Reshaping a minibinder against an IS110 family transposase

The starting design is a helical minibinder of 66 residues, and the modelling cannot say with confidence where it sits on its target, an IS110 family transposase from Rhodobacterales. All structures and binding changes here are computed, with no measurement to confirm them.

The target, which may be one domain of the protein: MQDTTGIDISKPVLDAFQLATGEHRQFPNDKPGCKALMRWIGKAPARVVFEPTGPCHRLLEQSLTRAGIAIVKVKPRYTNGH

The starting binder: MSEEEKEKFLNILEVLARENGKSVEEIIRAIKSGEYDEVFEEEARIDGGALRAIFILLIYFLEKMQ

Modelled complex:
């Protein structure tokens, strides 16, 4: 079963939710926090998903890219486009 | 998270948008700031931090289904 992890990124913290397990954890938005998050999501995440907002996602993106973890960036655009 | 729980979140989101006269995007921003944490904790029994991370996943799956 492939796992998808959604991450809400803020200036002080990262809130992560693993779909496969239903677990949530919060990590600091800094280098050690990103390492702890990657350790927590484990061995074979199919993808990590977050919203690109300002500079707050840069450290996380760099960490995920170095680890070879697939990144999906979403747009918060659930519109009434009719 | 189950499909039923996803439907509950989407329904709450639509209700909040309608009740407050706001767009879904404005409601999402308010949820991310923690403004509605208590509503979701009471109605859906979900921690506010988890709620915001789950919303990212819901956005992803809604885009993927289209």
């Amino acid at each position: 079963m492939q796992d998808t992890t959604g991450i809400d990124i803020s200036k002080p913290v990262l809130d992560a939710f693993q779909l496969a397990t239903g677990e949530h954890r919060q990590f600091p938005n800094d280098k050690p926090g990103c390492k702890a998050l990657m350790r927590w999501i484990g061995k074979a995440p199919a993808r990590v998903v977050f919203e690109p907002t300002g500079p707050c996602h840069r450290l996380l993106e760099q960490s995920l890219t170095r680890a070879g973890i697939a990144i999906v960036k979403v747009k918060p655009r659930y519109t009434n486009g009719h | 998270m189950s499909e039923e729980e996803k439907e509950k979140f989407l329904n709450i989101l639509e209700v909040l948008a309608r009740e407050n006269g706001k767009s879904v995007e404005e409601i999402i921003r308010a949820i991310k700031s923690g403004e509605y944490d208590e509503v979701f904790e009471e109605e859906a029994r979900i921690d506010g931090g988890a709620l915001r991370a789950i919303f990212i996943l819901l956005i992803y799956f809604l885009e993927k289904m289209q």

Each step mutates the incumbent, the best design so far. Mutations are always in the binder, and target residues are identified as such.

Step 1 makes R52→I, L57→A and L62→E in helix 4, where the old residues have no known partners. With these mutations, affinity for the target is predicted to decrease. The variant has no reliable placement either, so contacts cannot explain the drop, and the starting design stays.

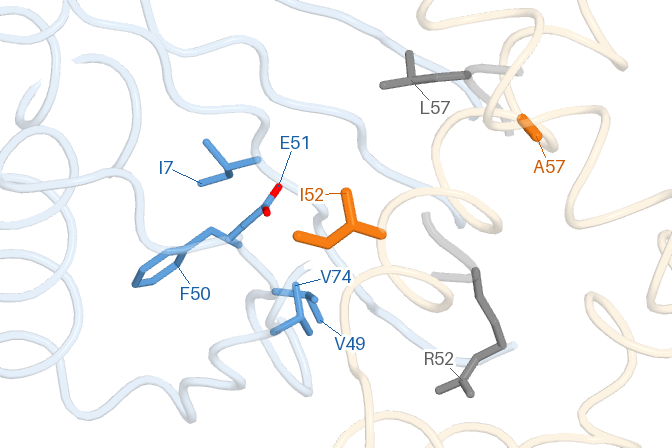
R52→I and L57→A near target I7, V49 and E51, with the old binder laid onto the new pose, old side chains gray, new ones orange and target residues blue. In every panel, a dashed line is a polar contact in that particular model; some don't hold up in repeat predictions, and the text doesn't count them.

Step 2 replaces three hydrophobic residues of helix 4, none with an established contact, through I54→K, I56→E and L58→A. Once they are introduced, the modelled interaction weakens. The pose remains uncertain, though adding charges to a greasy stretch could spoil a surface for binding or folding.

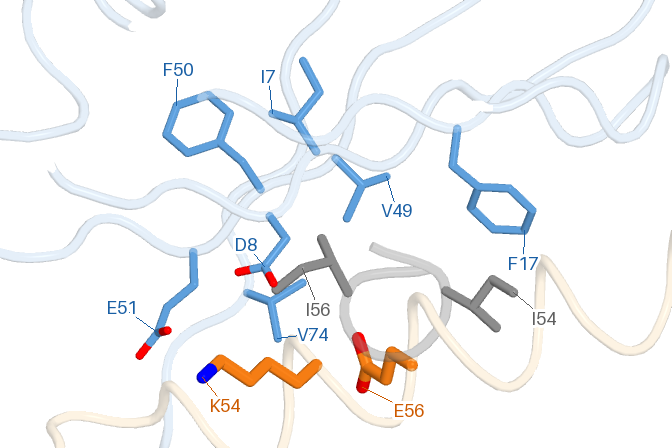
I56→E and I54→K beside target I7, F17, V49 and E51.

Step 3 tries A53→H, Y60→V and L62→K on the same unplaced helix. Between the incumbent and this variant, the better predicted binder is the incumbent. No dependable interface emerges to say why.

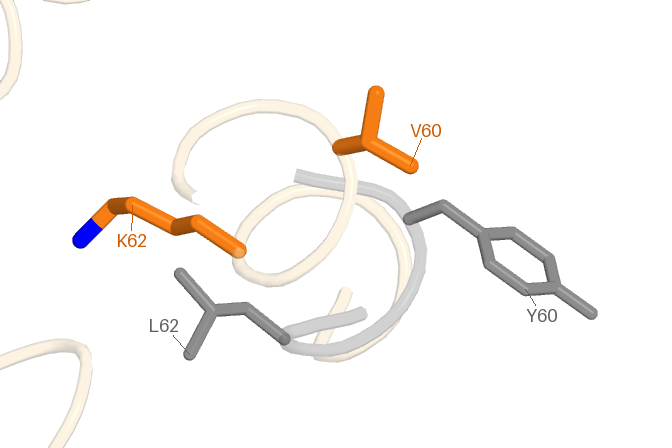
Y60→V and L62→K, with the old binder laid onto the new pose and no target residue near enough to draw.

Step 4 combines E25→Y in helix 2 with R52→H and I56→R in helix 4, again without known contacts. Our model suggests that the set hinders recognition of the target. The binder still does not settle, and losing a hydrophobic side chain at 56 is only one possible cause.

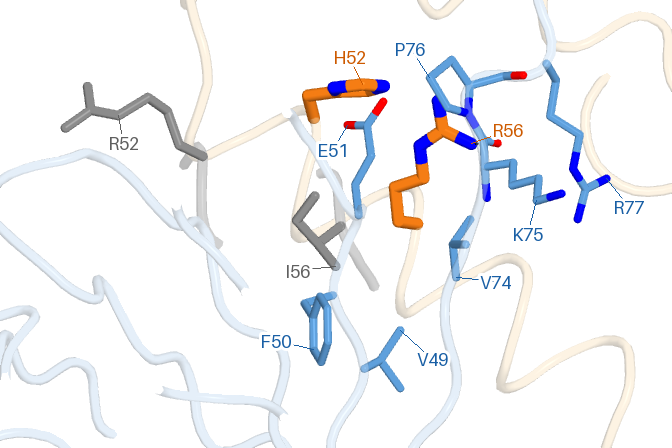
I56→R and R52→H near target V49, E51, V74 and R77.

Step 5 makes E25→M, L58→E and E63→I, removing two acids and adding another at positions whose partners are unknown. Afterward, the binder is expected to hold the target more loosely than the incumbent does. With no firm pose, the cause stays open.

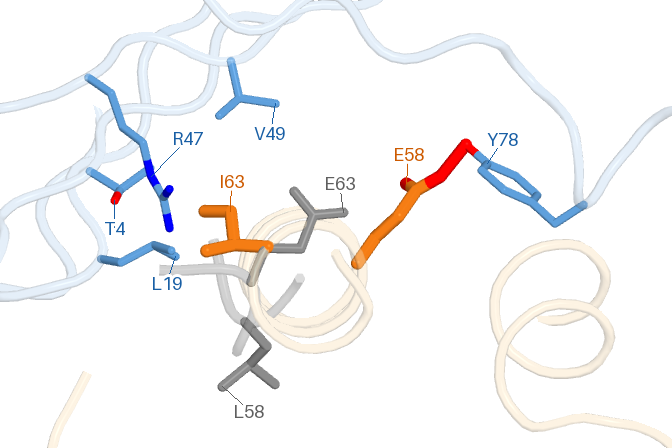
E63→I and L58→E near target T4, L19 and R47, with the old binder overlaid on the new pose.

Step 6 alters the early part of helix 4, still unplaced, with A50→G, A53→V and I54→E. Carrying these, the binder forms a weaker computed interaction than the incumbent. Glycine may loosen the helix, but there are no trustworthy contacts to consult.

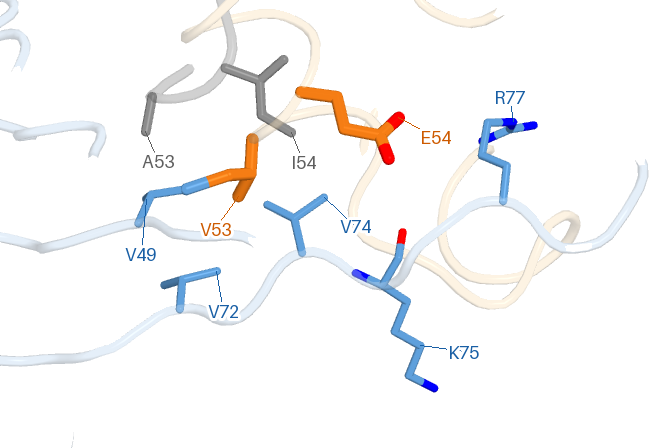
A53→V and I54→E near target V49, V72 and V74, with the old binder overlaid on the new pose.

Step 7 brings D47→N in helix 3 together with A50→V and R52→L, none at a known contact. In this case, predicted affinity falls. Shedding two charges and adding hydrophobic bulk leaves the pose unresolved.

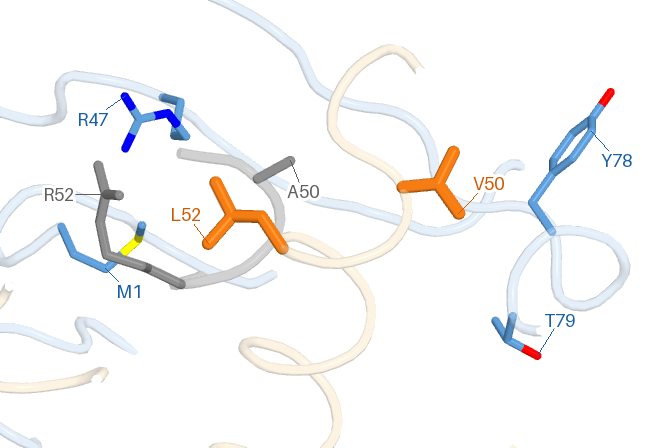
A50→V and R52→L near target M1, R47 and Y78, with the old binder laid onto the new pose.

Step 8 makes R52→E, I56→V and F61→Y, reversing a charge, trimming a side chain and adding a hydroxyl on the unplaced helix 4. With these in, the predicted interaction weakens. Once more, no clear pose accounts for it.

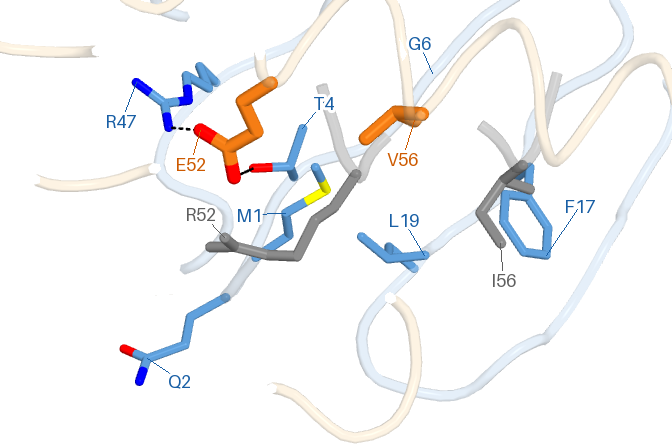
I56→V and R52→E near target T4, F17 and L19, with the old binder laid onto the new pose.

Step 9 tries R52→F, I56→V and L57→G, also with no earlier contacts to go on. Of the two designs, the incumbent is computed to bind better. Placement is still doubtful, though glycine plausibly costs both hydrophobic surface and helix stability.

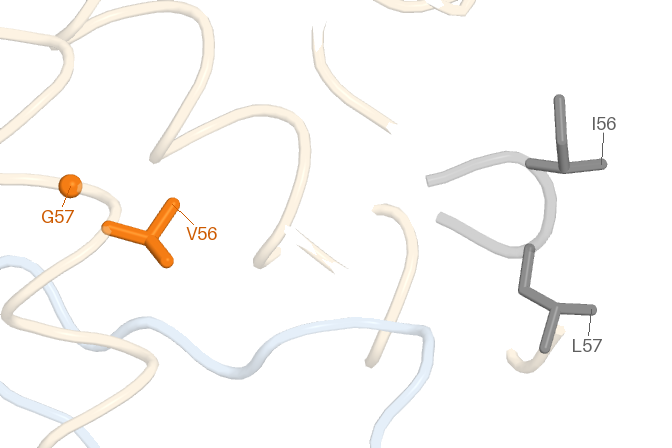
I56→V and L57→G, with the old binder overlaid on the new pose and no target residue within drawing range.

Step 10 makes a single mutation, A50→E, at an alanine early in helix 4 with no assigned partner. Our model suggests that it greatly enhances recognition of the target, and the variant becomes the incumbent. The binder now has a confident pose, with E50 against target H24 and helices 1 and 4 meeting the target's strands and a neighboring loop. A long polar side chain probably suits this spot because it can lie against the histidine while keeping its tip in water.

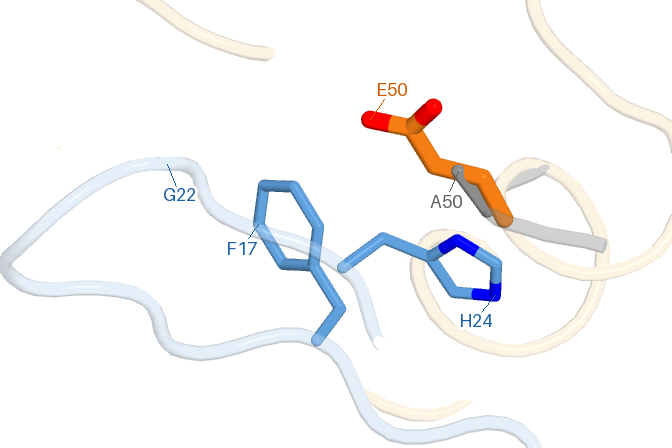
A50→E beside target F17, G22 and H24.

Step 11 makes K8→R, R52→K and F55→Y. In helix 1, K8 rests on target L19 and A20 and hydrogen-bonds to the A20 backbone. R52 forms a salt bridge with target D8, while F55 has no steady contact. After these mutations, the binder is predicted to hold on more tightly, and all three are kept.

R8 hydrogen-bonds to the backbone of both target L19 and A20 and reaches T21 and G22. K52 still touches target D8 but pairs its charge with target E51. Meanwhile, binder E5 trades a salt bridge with target R47 for a hydrogen bond to the target's T4 backbone. Arginine's multiple donors may grip the loop better, although its share of the gain is not isolated.

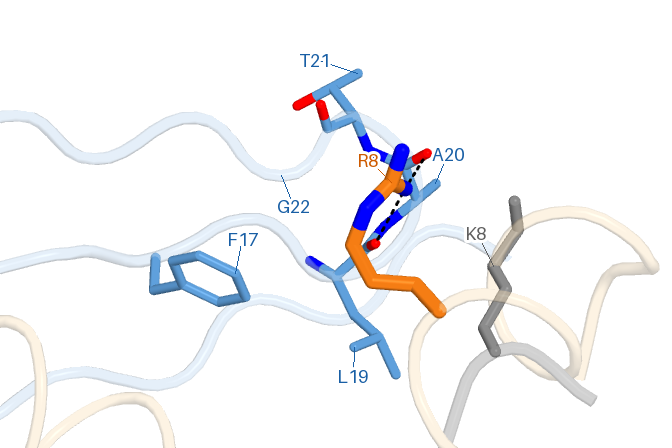
K8→R beside target L19, A20, T21 and G22.

Step 12 makes R8→K, G49→P and E50→A. R8 holds that target loop, the G49 backbone hydrogen-bonds to target D15, and E50 lies on target H24. Carrying these mutations, the binder has a far weaker modelled interaction than the incumbent. K8 retains only the bond to target A20, P49 touches target D15 without the hydrogen bond, and A50 still meets target H24. Proline has no backbone NH to donate, and reversing the helpful A50→E probably adds to the damage.

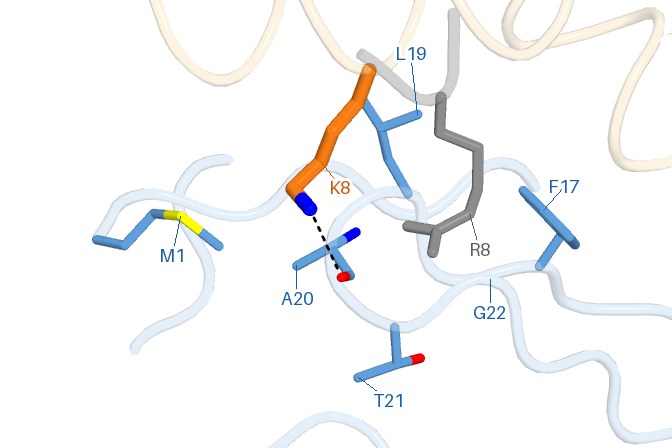
R8→K near target M1, L19, A20 and G22.

Step 13 introduces S2→T, L57→I and F61→P. S2, in a loop, only grazes target Q2 and A20. L57 nestles among target T4, G6, F17, L19 and V49, and F61 covers target T4 and L19. With this set, affinity is expected to fall sharply. The confident pose disappears. Proline likely disrupts helix 4, and the beta-branched isoleucine may fit poorly where leucine sat.

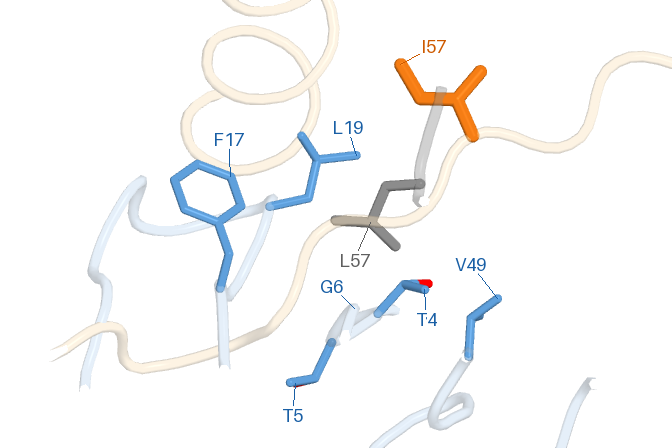
L57→I among target T4, G6, F17, L19 and V49, with the variant laid onto the earlier pose.

Step 14 makes E50→Y, I54→L and I56→V. On the target, E50 touches H24, I54 touches F17, and I56 spans V49, F50 and E51. Once the mutations are in, the computed interaction weakens. The pose shifts: Y50 meets target F17 and H24, L54 stays on F17, and V56 loses target E51 while picking up G6, I7 and D8. Helix 1 gives up some contacts with target A20 and G22, so repacking helix 4 may compromise the hold on the loop.

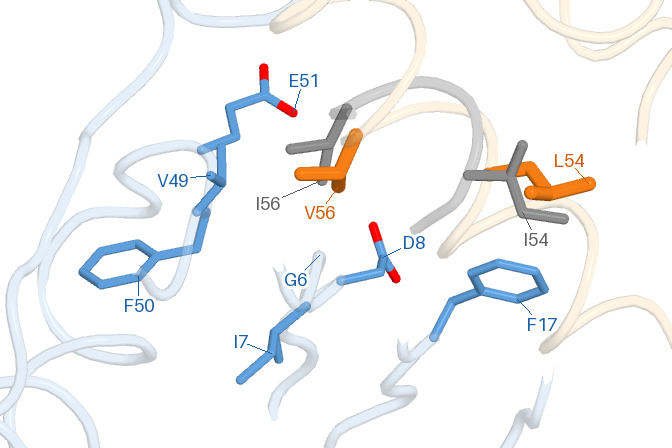
I56→V and I54→L against target G6, I7, D8, F17 and V49.

Step 15 makes E4→K and E7→K in helix 1 and F40→M in helix 3. Only E4 has a steady contact, with target A20. Of the two designs, the better predicted binder is the variant, which takes over as incumbent. K4 still touches target A20 and the other two make no lasting contact, so the contacts do not explain the gain. Less negative charge near target D3, or altered packing within the binder, might contribute.

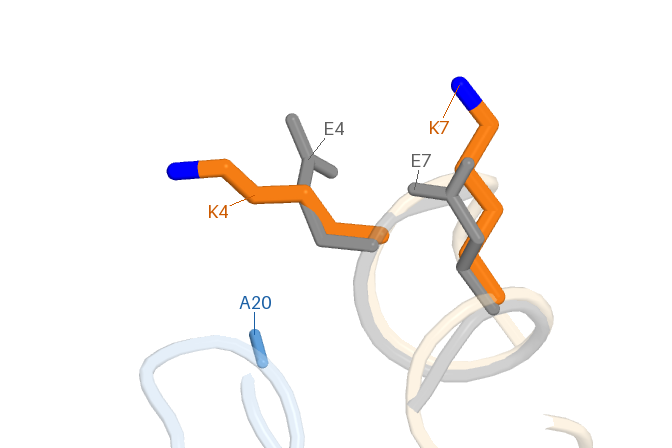
E4→K and E7→K with target A20.

Step 16 tries A44→V, I59→T and F61→T. A44 in helix 3 brushes target D8, I59 leans on target R77, and F61 lies over target T4 and L19. Our model suggests that this severely hinders recognition. None of the new residues keeps a steady contact, and R8 slips off target T21 and G22. Threonine is probably too short and polar to replace the two hydrophobic side chains.

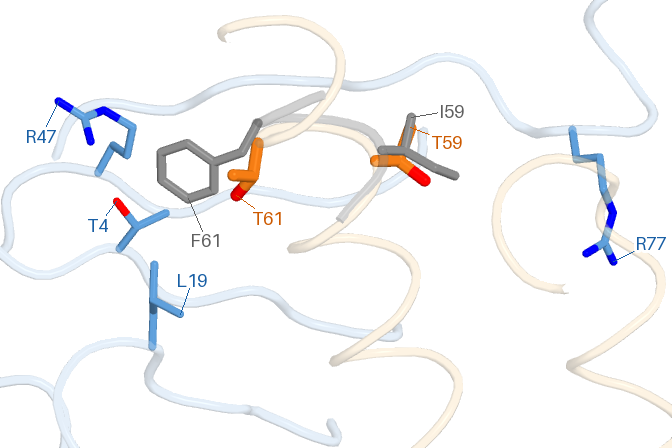
F61→T and I59→T near target T4, L19 and R77.

Step 17 makes R45→N, E50→L and A53→L. R45 in helix 3 has no regular partner, E50 meets target H24, and A53 sits against target I7. After the change, the binder is predicted to hold on much more loosely. L50 adds target F17, and L53 presses on target G6, I7, D8, A16 and F17, but G49 loses its hydrogen bond to target D15 and K52 leaves target D8. Leucine at 53 may act as a wedge, gaining contacts at its neighbors' expense.

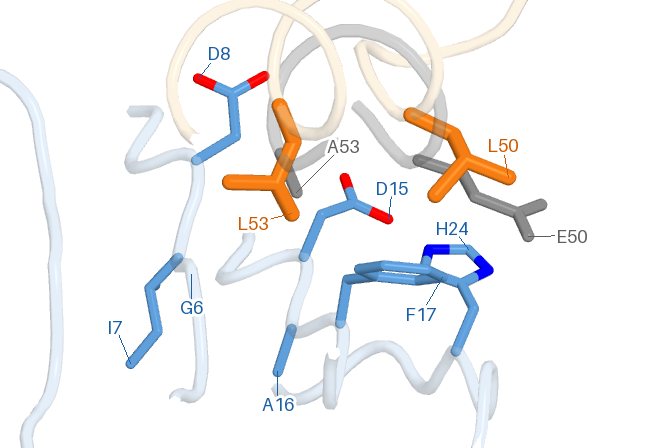
A53→L and E50→L among target I7, D8, D15, F17 and H24.

Step 18 makes R8→I, D37→E and A53→G. R8 hydrogen-bonds to the backbone of target L19, A20 and T21, D37 in helix 3 forms a salt bridge with target R77, and A53 touches target I7. Carrying these mutations, the binder forms a far weaker predicted interaction. It adopts a different pose, with I8 on target G6, D8, D15 and F17, and neither E37 nor G53 in steady contact. Isoleucine's side chain cannot hydrogen-bond, so a lost anchor on the loop is a plausible contributor.

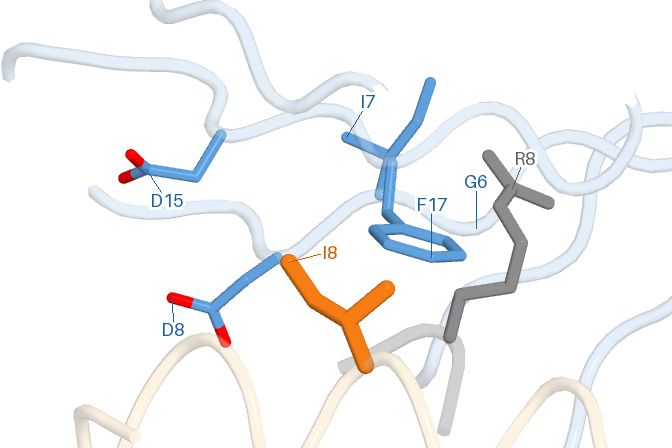
R8→I near target G6, D8, D15 and F17, with the old binder laid onto the new pose.

Step 19 combines E38→A, E50→R and I56→L. E38 in helix 3 skims target Y78, E50 rests on target H24, and I56 covers target V49, F50 and E51. Here, predicted affinity stays about the same, and the incumbent remains. A38 still skims Y78 and R50 still meets H24, while L56 trades target V49 for V74 and P76. Binder D37 also gains a hydrogen bond to the target's R77 backbone. Length and polarity may matter more at 50 than the sign of the charge, though gains and losses could be cancelling.

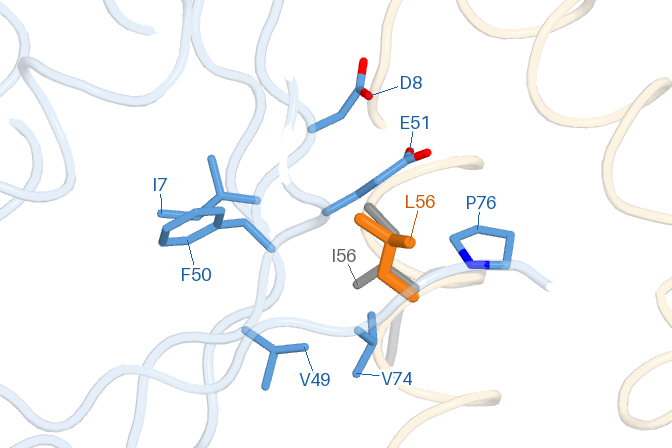
I56→L near target V49, F50, E51, V74 and P76.

The best design overall comes from step 15 and is predicted to bind far better than the start. It carries E4→K, E7→K, K8→R, F40→M, A50→E, R52→K and F55→Y.

Its sequence: MSEKEKKRFLNILEVLARENGKSVEEIIRAIKSGEYDEVMEEEARIDGGELKAIYILLIYFLEKMQ

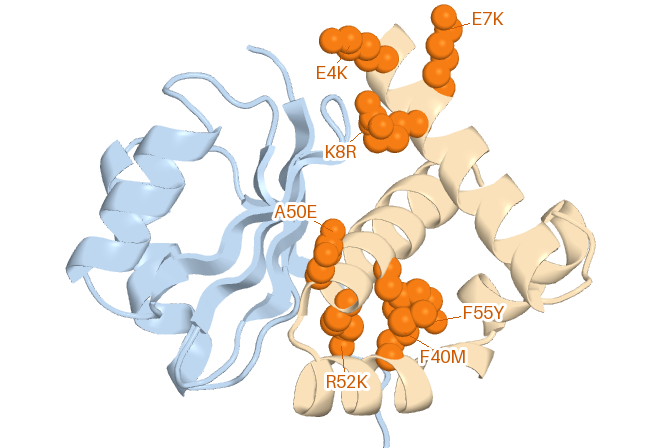
The whole final complex, with the target pale blue, the binder pale orange and side chains that differ from the start as orange spheres.

For this target, the predictions favor a hydrophobic helix face laid across the strands. Binder L57 sits at its center, with I54 on target F17, isoleucine or perhaps leucine at 56 by target F50, and a small alanine at 53 against target I7. Aromatic residues extend the patch, F61 over target T4 and L19, and Y60 over target R47, V49 and V72.

Polar contacts surround that face. The models favor a long polar residue at 50 beside target H24, where glutamate is the only mutation tested alone. They also favor arginine at 8 for the backbone of the target's L19 to T21 loop, glycine at 49 for target D15, lysine at 52 for target D8 and E51, and D37 with I59 at target R77. What they disfavor, on the evidence of combined mutations, is proline at 49 or 61, bulk at 53, hydrophobic replacements at 8 or 50, and charged or shortened side chains on the hydrophobic face of helix 4.